The site on CbiX, a bacterial cobalamin biosynthesis protein, sets a helix beside a strand and its flanking loops. A binder there has to satisfy backbone hydrogen-bonding groups, cover nonpolar side chains and accommodate both positive and negative charges. The binder in this run was a nanobody, numbered sequentially along its chain rather than by an antibody scheme. All structures and binding outcomes here were computed, not measured.

Target sequence: MARALIIVDHGSRRPEAHAHLLWIAEQVRQRAPELGVYVAHMELAEPSIDTAIDSCVKDGASEIQVHPLFLVPGHHLTQDIPALIQRSSERHPGVRIRMTDAVGSVADLADLILRTL

Starting nanobody: QVQLVESGGGSVQAGGSLRLSCAASGYTASSYANGWFRQAPGKEREGVAALTTGGGKAYYADSVKGRFTVSLDNAKNTVYLQMNSLKPEDTALYYCAAGRVFGVVRLTPEDYDYWGQGTQVTVSA

Predicted complex (target, then binder):
Amino acid sequence: MARALIIVDHGSRRPEAHAHLLWIAEQVRQRAPELGVYVAHMELAEPSIDTAIDSCVKDGASEIQVHPLFLVPGHHLTQDIPALIQRSSERHPGVRIRMTDAVGSVADLADLILRTL
Amino acid sequence: QVQLVESGGGSVQAGGSLRLSCAASGYTASSYANGWFRQAPGKEREGVAALTTGGGKAYYADSVKGRFTVSLDNAKNTVYLQMNSLKPEDTALYYCAAGRVFGVVRLTPEDYDYWGQGTQVTVSA
């Protein structure tokens, strides 16, 4: 049974933004080699969240965690992403999908900021 | 802000029925997994029933299958737990909860992000 993590950003047409998301994903993968780590975008770039979920399942994942790489919570986190995941989960009835807290919502973010001083 | 408020608890004799309500605000209940948990004095909180997102499937603890029914009223943004054939062993503080879990859901508290304050159910012999 495989576990997957999908790291999601808003998306951008700029190649530098996509490259940075891939770099973040690789940093996570190195620290948690047992996870299948994937990236996705809400818009403007491939893959979409739907496509990433399909890829996780194709690669054998039965448990998927979706991590929003957002600093500020809003309707995306409370409505848009949950609704999108719910629709995708209907195509994969044996798979358990969980949306984590956004990176901007974790208490340790203050510690991270201080470490950059 | 996200809030869950339980109501409908009370005292009843064994064999009786109660219906618990969980009024949700600050989010759309159908977009989340919705669960009911209970905790008797001196015991760990345990899962009772859960609905998948959209209210499509319900899951129950073995101890309540056939007696309890969980449901969602989208128009009222309210989750219900109908409890029939109540037993003294059902006596507990009952909590509703909402979790960002989709597809297969579990009756584990760790999967739920938002919690109500609880409503007491007491079943006398």
């Amino acid at each position: 049974m495989a576990r997957a993590l999908i790291i999601v950003d808003h998306g951008s047409r700029r190649p530098e933004a996509h490259a940075h998301l891939l770099w973040i994903a690789e940093q996570v993968r190195q620290r948690a080699p047992e996870l299948g780590v994937y990236v996705a975008h809400m818009e403007l770039a491939e893959p979409s969240i739907d496509t990433a979920i399909d890829s996780c399942v194709k690669d054998g994942a039965s448990e998927i965690q979706v991590h929003p790489l957002f600093l500020v919570p809003g309707h995306h986190l409370t409505q848009d992403i949950p609704a999108l995941i719910q629709r995708s989960s209907e195509r994969h009835p044996g798979v358990r999908i969980r949306m984590t807290d956004a990176v901007g919502s974790v208490a340790d973010l203050a510690d991270l900021i201080l470490r950059t001083l | 802000q996200v809030q869950l408020v339980e109501s409908g608890g009370g005292s009843v004799q064994a064999g009786g029925s109660l219906r618990l309500s969980c009024a949700a605000s600050g989010y759309t209940a159908s977009s989340y997994a919705n669960g009911w948990f209970r905790q008797a004095p001196g015991k760990e909180r345990e899962g009772v029933a859960a609905l998948t997102t959209g209210g499509g499937k319900a899951y129950y603890a073995d101890s309540v299958k056939g007696r309890f029914t969980v449901s969602l009223d989208n128009a009222k943004n309210t989750v219900y737990l109908q409890m029939n054939s109540l037993k003294p062993e059902d006596t507990a503080l009952y909590y509703c909860a909402a979790g960002r879990v989709f597809g297969v859901v579990r009756l584990t508290p760790e999967d739920y992000d938002y919690w109500g304050q609880g409503t007491q159910v007491t079943v006398s012999a």

In the starting model, CDR3 ran along the target's strand, with binder R100, F102 and V104 making backbone hydrogen bonds to target M99, I97 and V95, respectively. Binder R100 also formed a salt bridge with target D101, and binder D111 with target R96. At the helix, Y32 of CDR1 hydrogen-bonded to the backbone of target T78, while T53 of CDR2 rested against target Q86. Every change below was made in the nanobody.

The first mutant combined T53A in CDR2 with T108D in CDR3, and predicted affinity rose. Alanine kept the contact with target Q86, suggesting that threonine's hydroxyl was unnecessary there. Position 108 made no lasting target contact in either form, so the contacts did not explain the gain. This mutant became the running best.

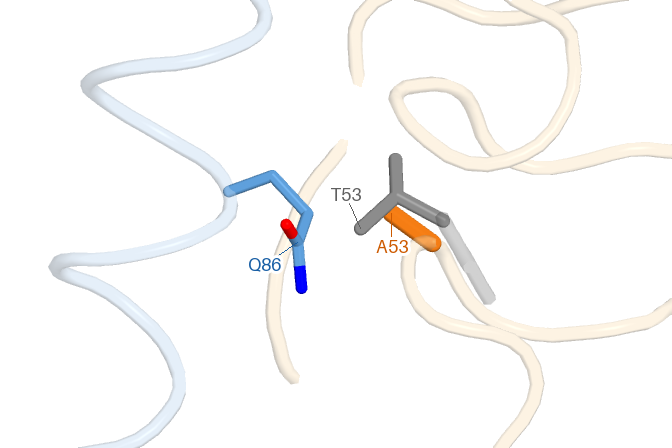
T53A beside target Q86, with the old side chain in gray, the new one in orange and target residues in blue. Dashes in these pictures mark polar contacts in a single prediction; the description keeps to bonds found in a majority of the models.

With A53W and D113F, predicted affinity fell sharply, and the nanobody could no longer be placed reliably. A53 had sat against target Q86, where a bulky indole may not have fitted. D113 in CDR3 had no persistent target contact, but replacing its charge with an aromatic ring could also have contributed.

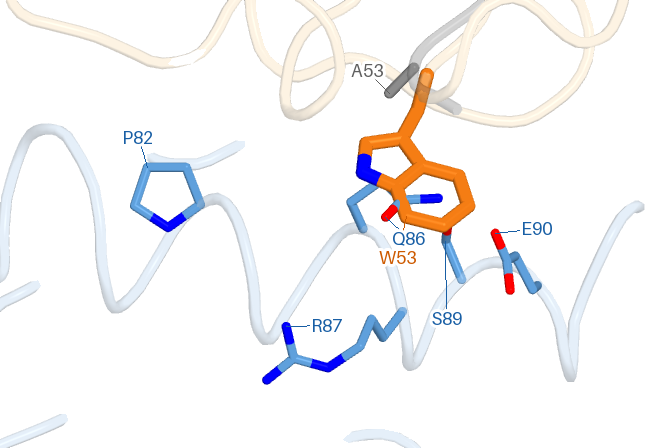
A53W, laid onto the earlier pose, near target Q86, S89 and E90.

Pairing F102Y with R106A in CDR3 also lowered predicted affinity greatly and left the binding mode uncertain. F102 had nestled among target P82, I85, Q86 and I97, and tyrosine added a hydroxyl to that largely nonpolar contact. Losing R106 removed a positive charge near target R96, which should have eased repulsion. The contacts gave no clear cause.

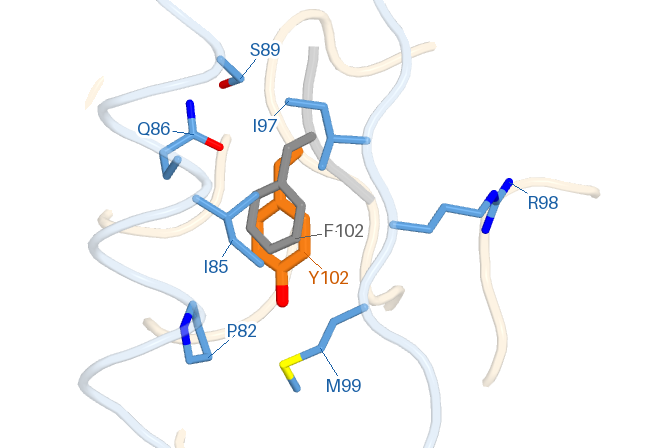
F102Y among target P82, I85, Q86 and I97.

G26N in CDR1 with V104W in CDR3 was expected to reduce affinity severely, and no dependable complex emerged. G26 had grazed target T78 and Q79, while V104 had lain against target G94 and hydrogen-bonded to the backbone of V95. Tryptophan may have crowded that pairing, or asparagine may have altered the shape of CDR1.

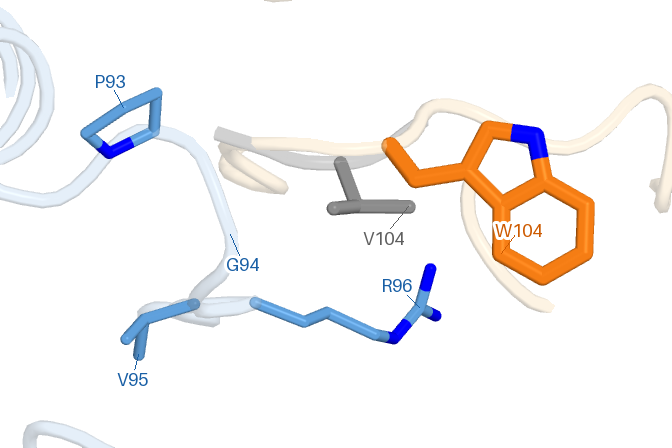
V104W, superimposed on the earlier pose, beside target G94, V95 and R96.

Predicted affinity was far lower for S31E with D111S, whose position on the target was unresolved. The first change put a long, charged side chain where a small CDR1 serine had met target P82. The second removed the carboxylate that paired with target R96. Either could have been costly.

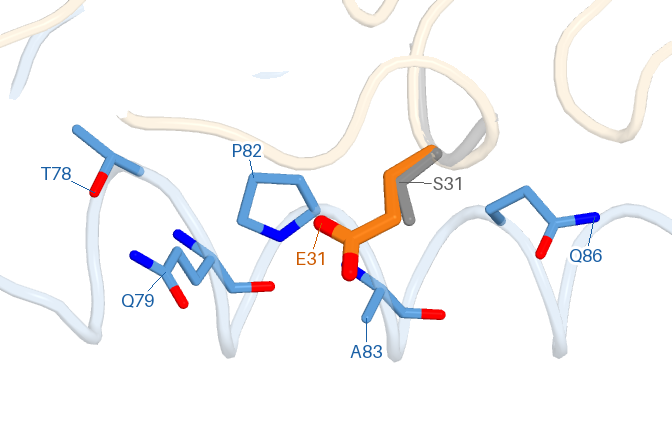
S31E, laid onto the earlier pose, near target Q79, P82 and A83.

Another mutant carried A53T and V104Y, and predicted affinity decreased steeply, again without a trustworthy pose. Threonine at 53 had already been accommodated beside target Q86 in the starting design. Suspicion therefore fell mainly on tyrosine, which, like tryptophan, may have been too large for valine's place against target G94.

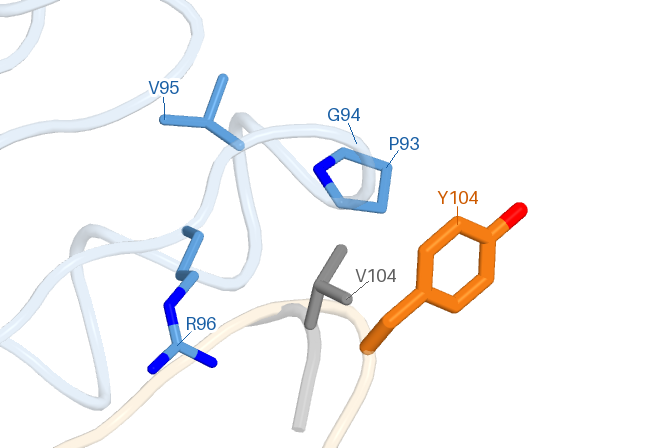
V104Y, overlaid on the earlier pose, beside target G94, V95 and R96.

A53P together with F102T gave a large fall in predicted affinity and no settled binding mode. Threonine could hardly have filled the space that the phenyl ring occupied between target I85 and I97. Proline may also have distorted CDR2 next to target Q86.

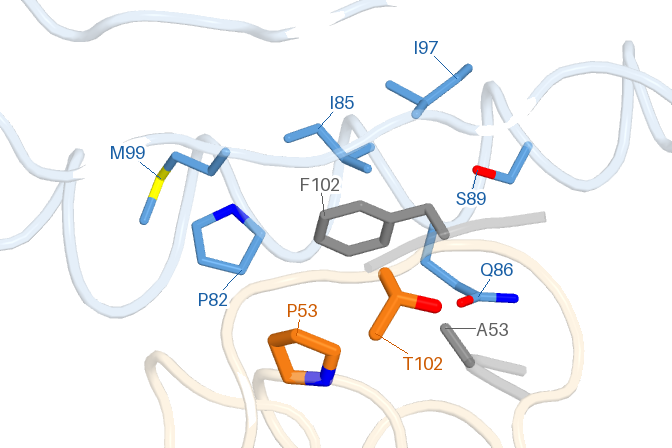
F102T and A53P with target P82, I85, Q86 and I97.

Within CDR1, G26L and Y32T were expected to reduce affinity greatly, and the modelled complex became unreliable. Y32 had hydrogen-bonded to the backbone of target T78 and leaned on P82, and threonine was probably too short to do both. Leucine added bulk near target T78 and Q79, with an effect that could not be separated.

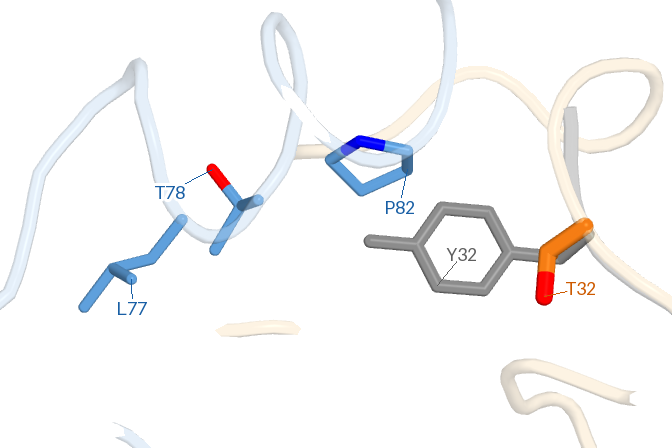
Y32T, laid onto the earlier pose, near target L77, T78 and P82.

When G26N was combined with F102R, predicted affinity fell a long way and the pose was again in doubt. Arginine brought a charge to the ring's position against target I85 and I97, plausibly a poor match. G26N had now appeared in two such mutants, but never alone, so its share remained unknown.

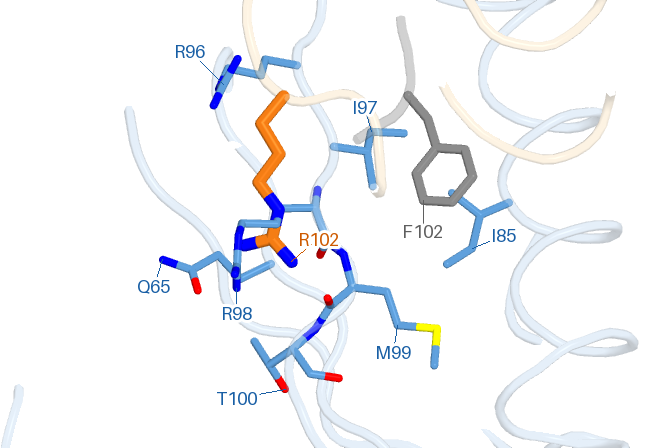
F102R, superimposed on the earlier pose, near target I85, I97 and M99.

G26K with R100T left predicted affinity much lower, with no convincing placement. Binder R100 had lain against target M99 and formed a salt bridge with D101. Threonine could in principle keep the backbone hydrogen bond to M99, but not the charge pair. Lysine near target T78 and Q79 may have added to the loss.

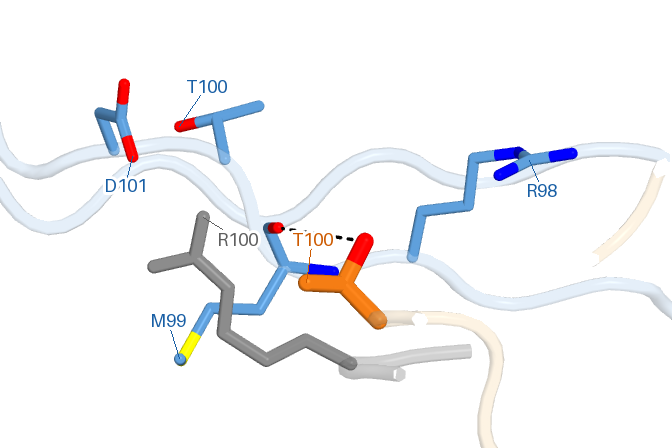
R100T beside target R98, M99, T100 and D101.

For S30L in CDR1 with G54K in CDR2, predicted affinity decreased. Both original residues had brushed target Q86. Leucine lost that touch, whereas lysine settled more fully against the glutamine. The added contact evidently did not offset the costs, perhaps an exposed leucine or the loss of glycine's flexibility.

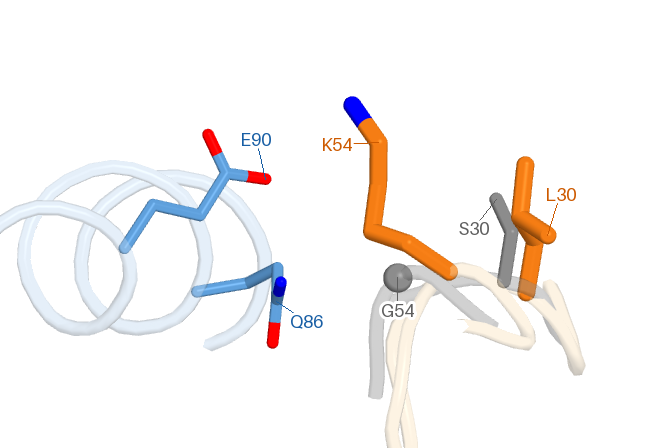
G54K and S30L near target Q86 and E90.

Placing adjacent lysines in CDR1, G26K and Y27K, was expected to reduce affinity. Both positions lost their light contact with target T78 and Q79, although binder R100 gained a hydrogen bond to the backbone of target T100. Because G26K was compatible with a defined pose here, R100T seemed the likelier cause of the earlier collapse.

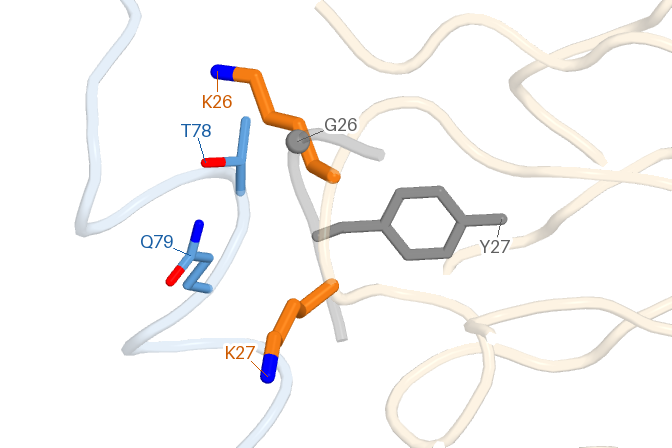
Y27K and G26K near target T78 and Q79.

With S31T and Y32H, predicted affinity fell markedly. T31 left target P82 and only skimmed Q86, while H32 kept neither tyrosine's hydrogen bond to T78 nor its contact with P82. These seemingly conservative changes appeared to loosen CDR1's hold on the helix.

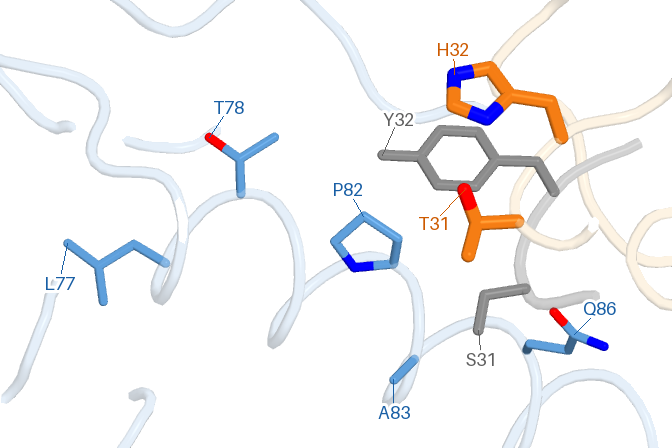
S31T and Y32H near target T78, P82 and Q86.

S30R with F102Y increased predicted affinity. R30 lightly touched target Q86 and E90, where its charge may have been favorable. Y102 retained the contacts with target I85, Q86 and I97, including the backbone hydrogen bond, but no longer met P82. Elsewhere, binder R100 gained a hydrogen bond to the backbone of target T100, and V104 lost contact with target G94. Tyrosine was thus acceptable in this setting, although neither change could take sole credit. Both entered the running best.

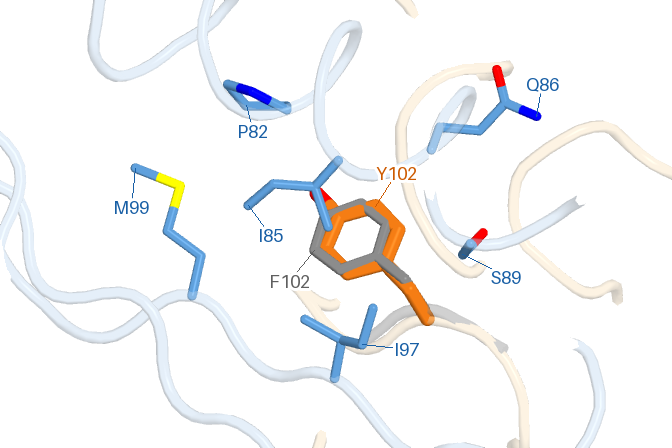
F102Y among target P82, I85, Q86 and I97.

On that background, R106A and L107R in CDR3 were expected to enhance affinity, and both were kept. Alanine removed the like charge near target R96, and position 107 stayed clear of the target. Binder G103 gained a backbone hydrogen bond with target G94, while V104 exchanged a backbone hydrogen bond to target R96 for side-by-side contact with G94 and R96. Reduced repulsion may have helped the loop settle. However, F102Y and R106A had fared badly together without R30 and R107, a dependence on context that the contacts did not explain.

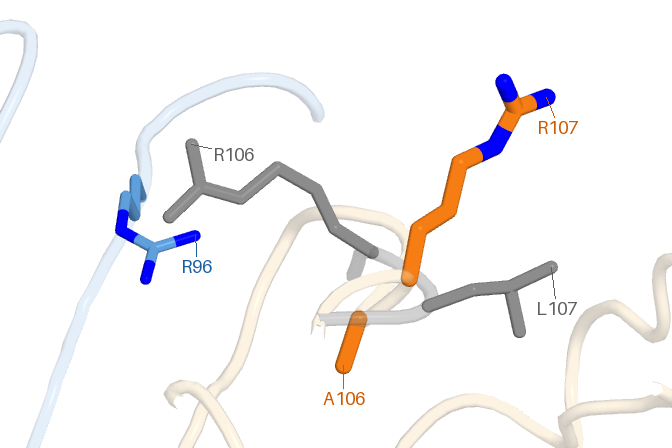
R106A and L107R with target R96.

That mutant was the best overall, carrying S30R, T53A, F102Y, R106A, L107R and T108D. Its predicted affinity was far higher than that of the starting nanobody, and its interface was modelled with confidence.

Final nanobody: QVQLVESGGGSVQAGGSLRLSCAASGYTARSYANGWFRQAPGKEREGVAALTAGGGKAYYADSVKGRFTVSLDNAKNTVYLQMNSLKPEDTALYYCAAGRVYGVVARDPEDYDYWGQGTQVTVSA

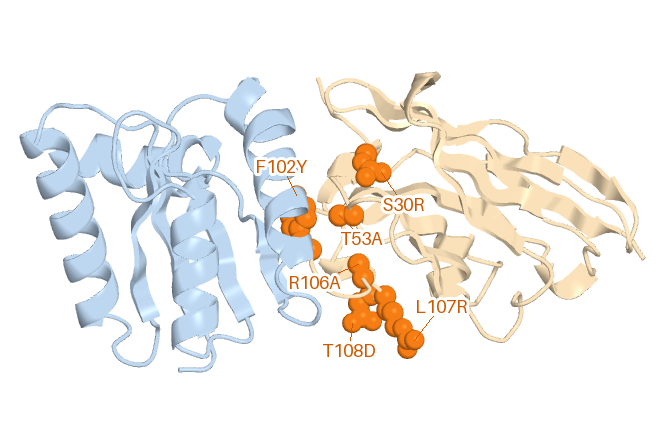
The final complex, with the target in pale blue, the binder in pale orange and side chains that differ from the start as orange spheres.

Overall, the predictions favored a CDR3 whose backbone paired with target G94, I97 and M99 through binder positions 103, 102 and 100. They favored phenylalanine or tyrosine at 102 against target I85 and I97, and a compact valine at 104. In the final model, binder R100, D111 and D113 complemented target D101, R96 and R98, respectively. At the helix, the preferred designs kept a small S31 against target P82, Y32 reaching the backbone of T78, glycine at 26 and alanine at 53. Since changes came in pairs, the cautions remained inferences: avoid large aromatics at 53 or 104, small or charged residues at 102, shorter side chains at 32, loss of the salt bridges and, more tentatively, positive charge beside target R96.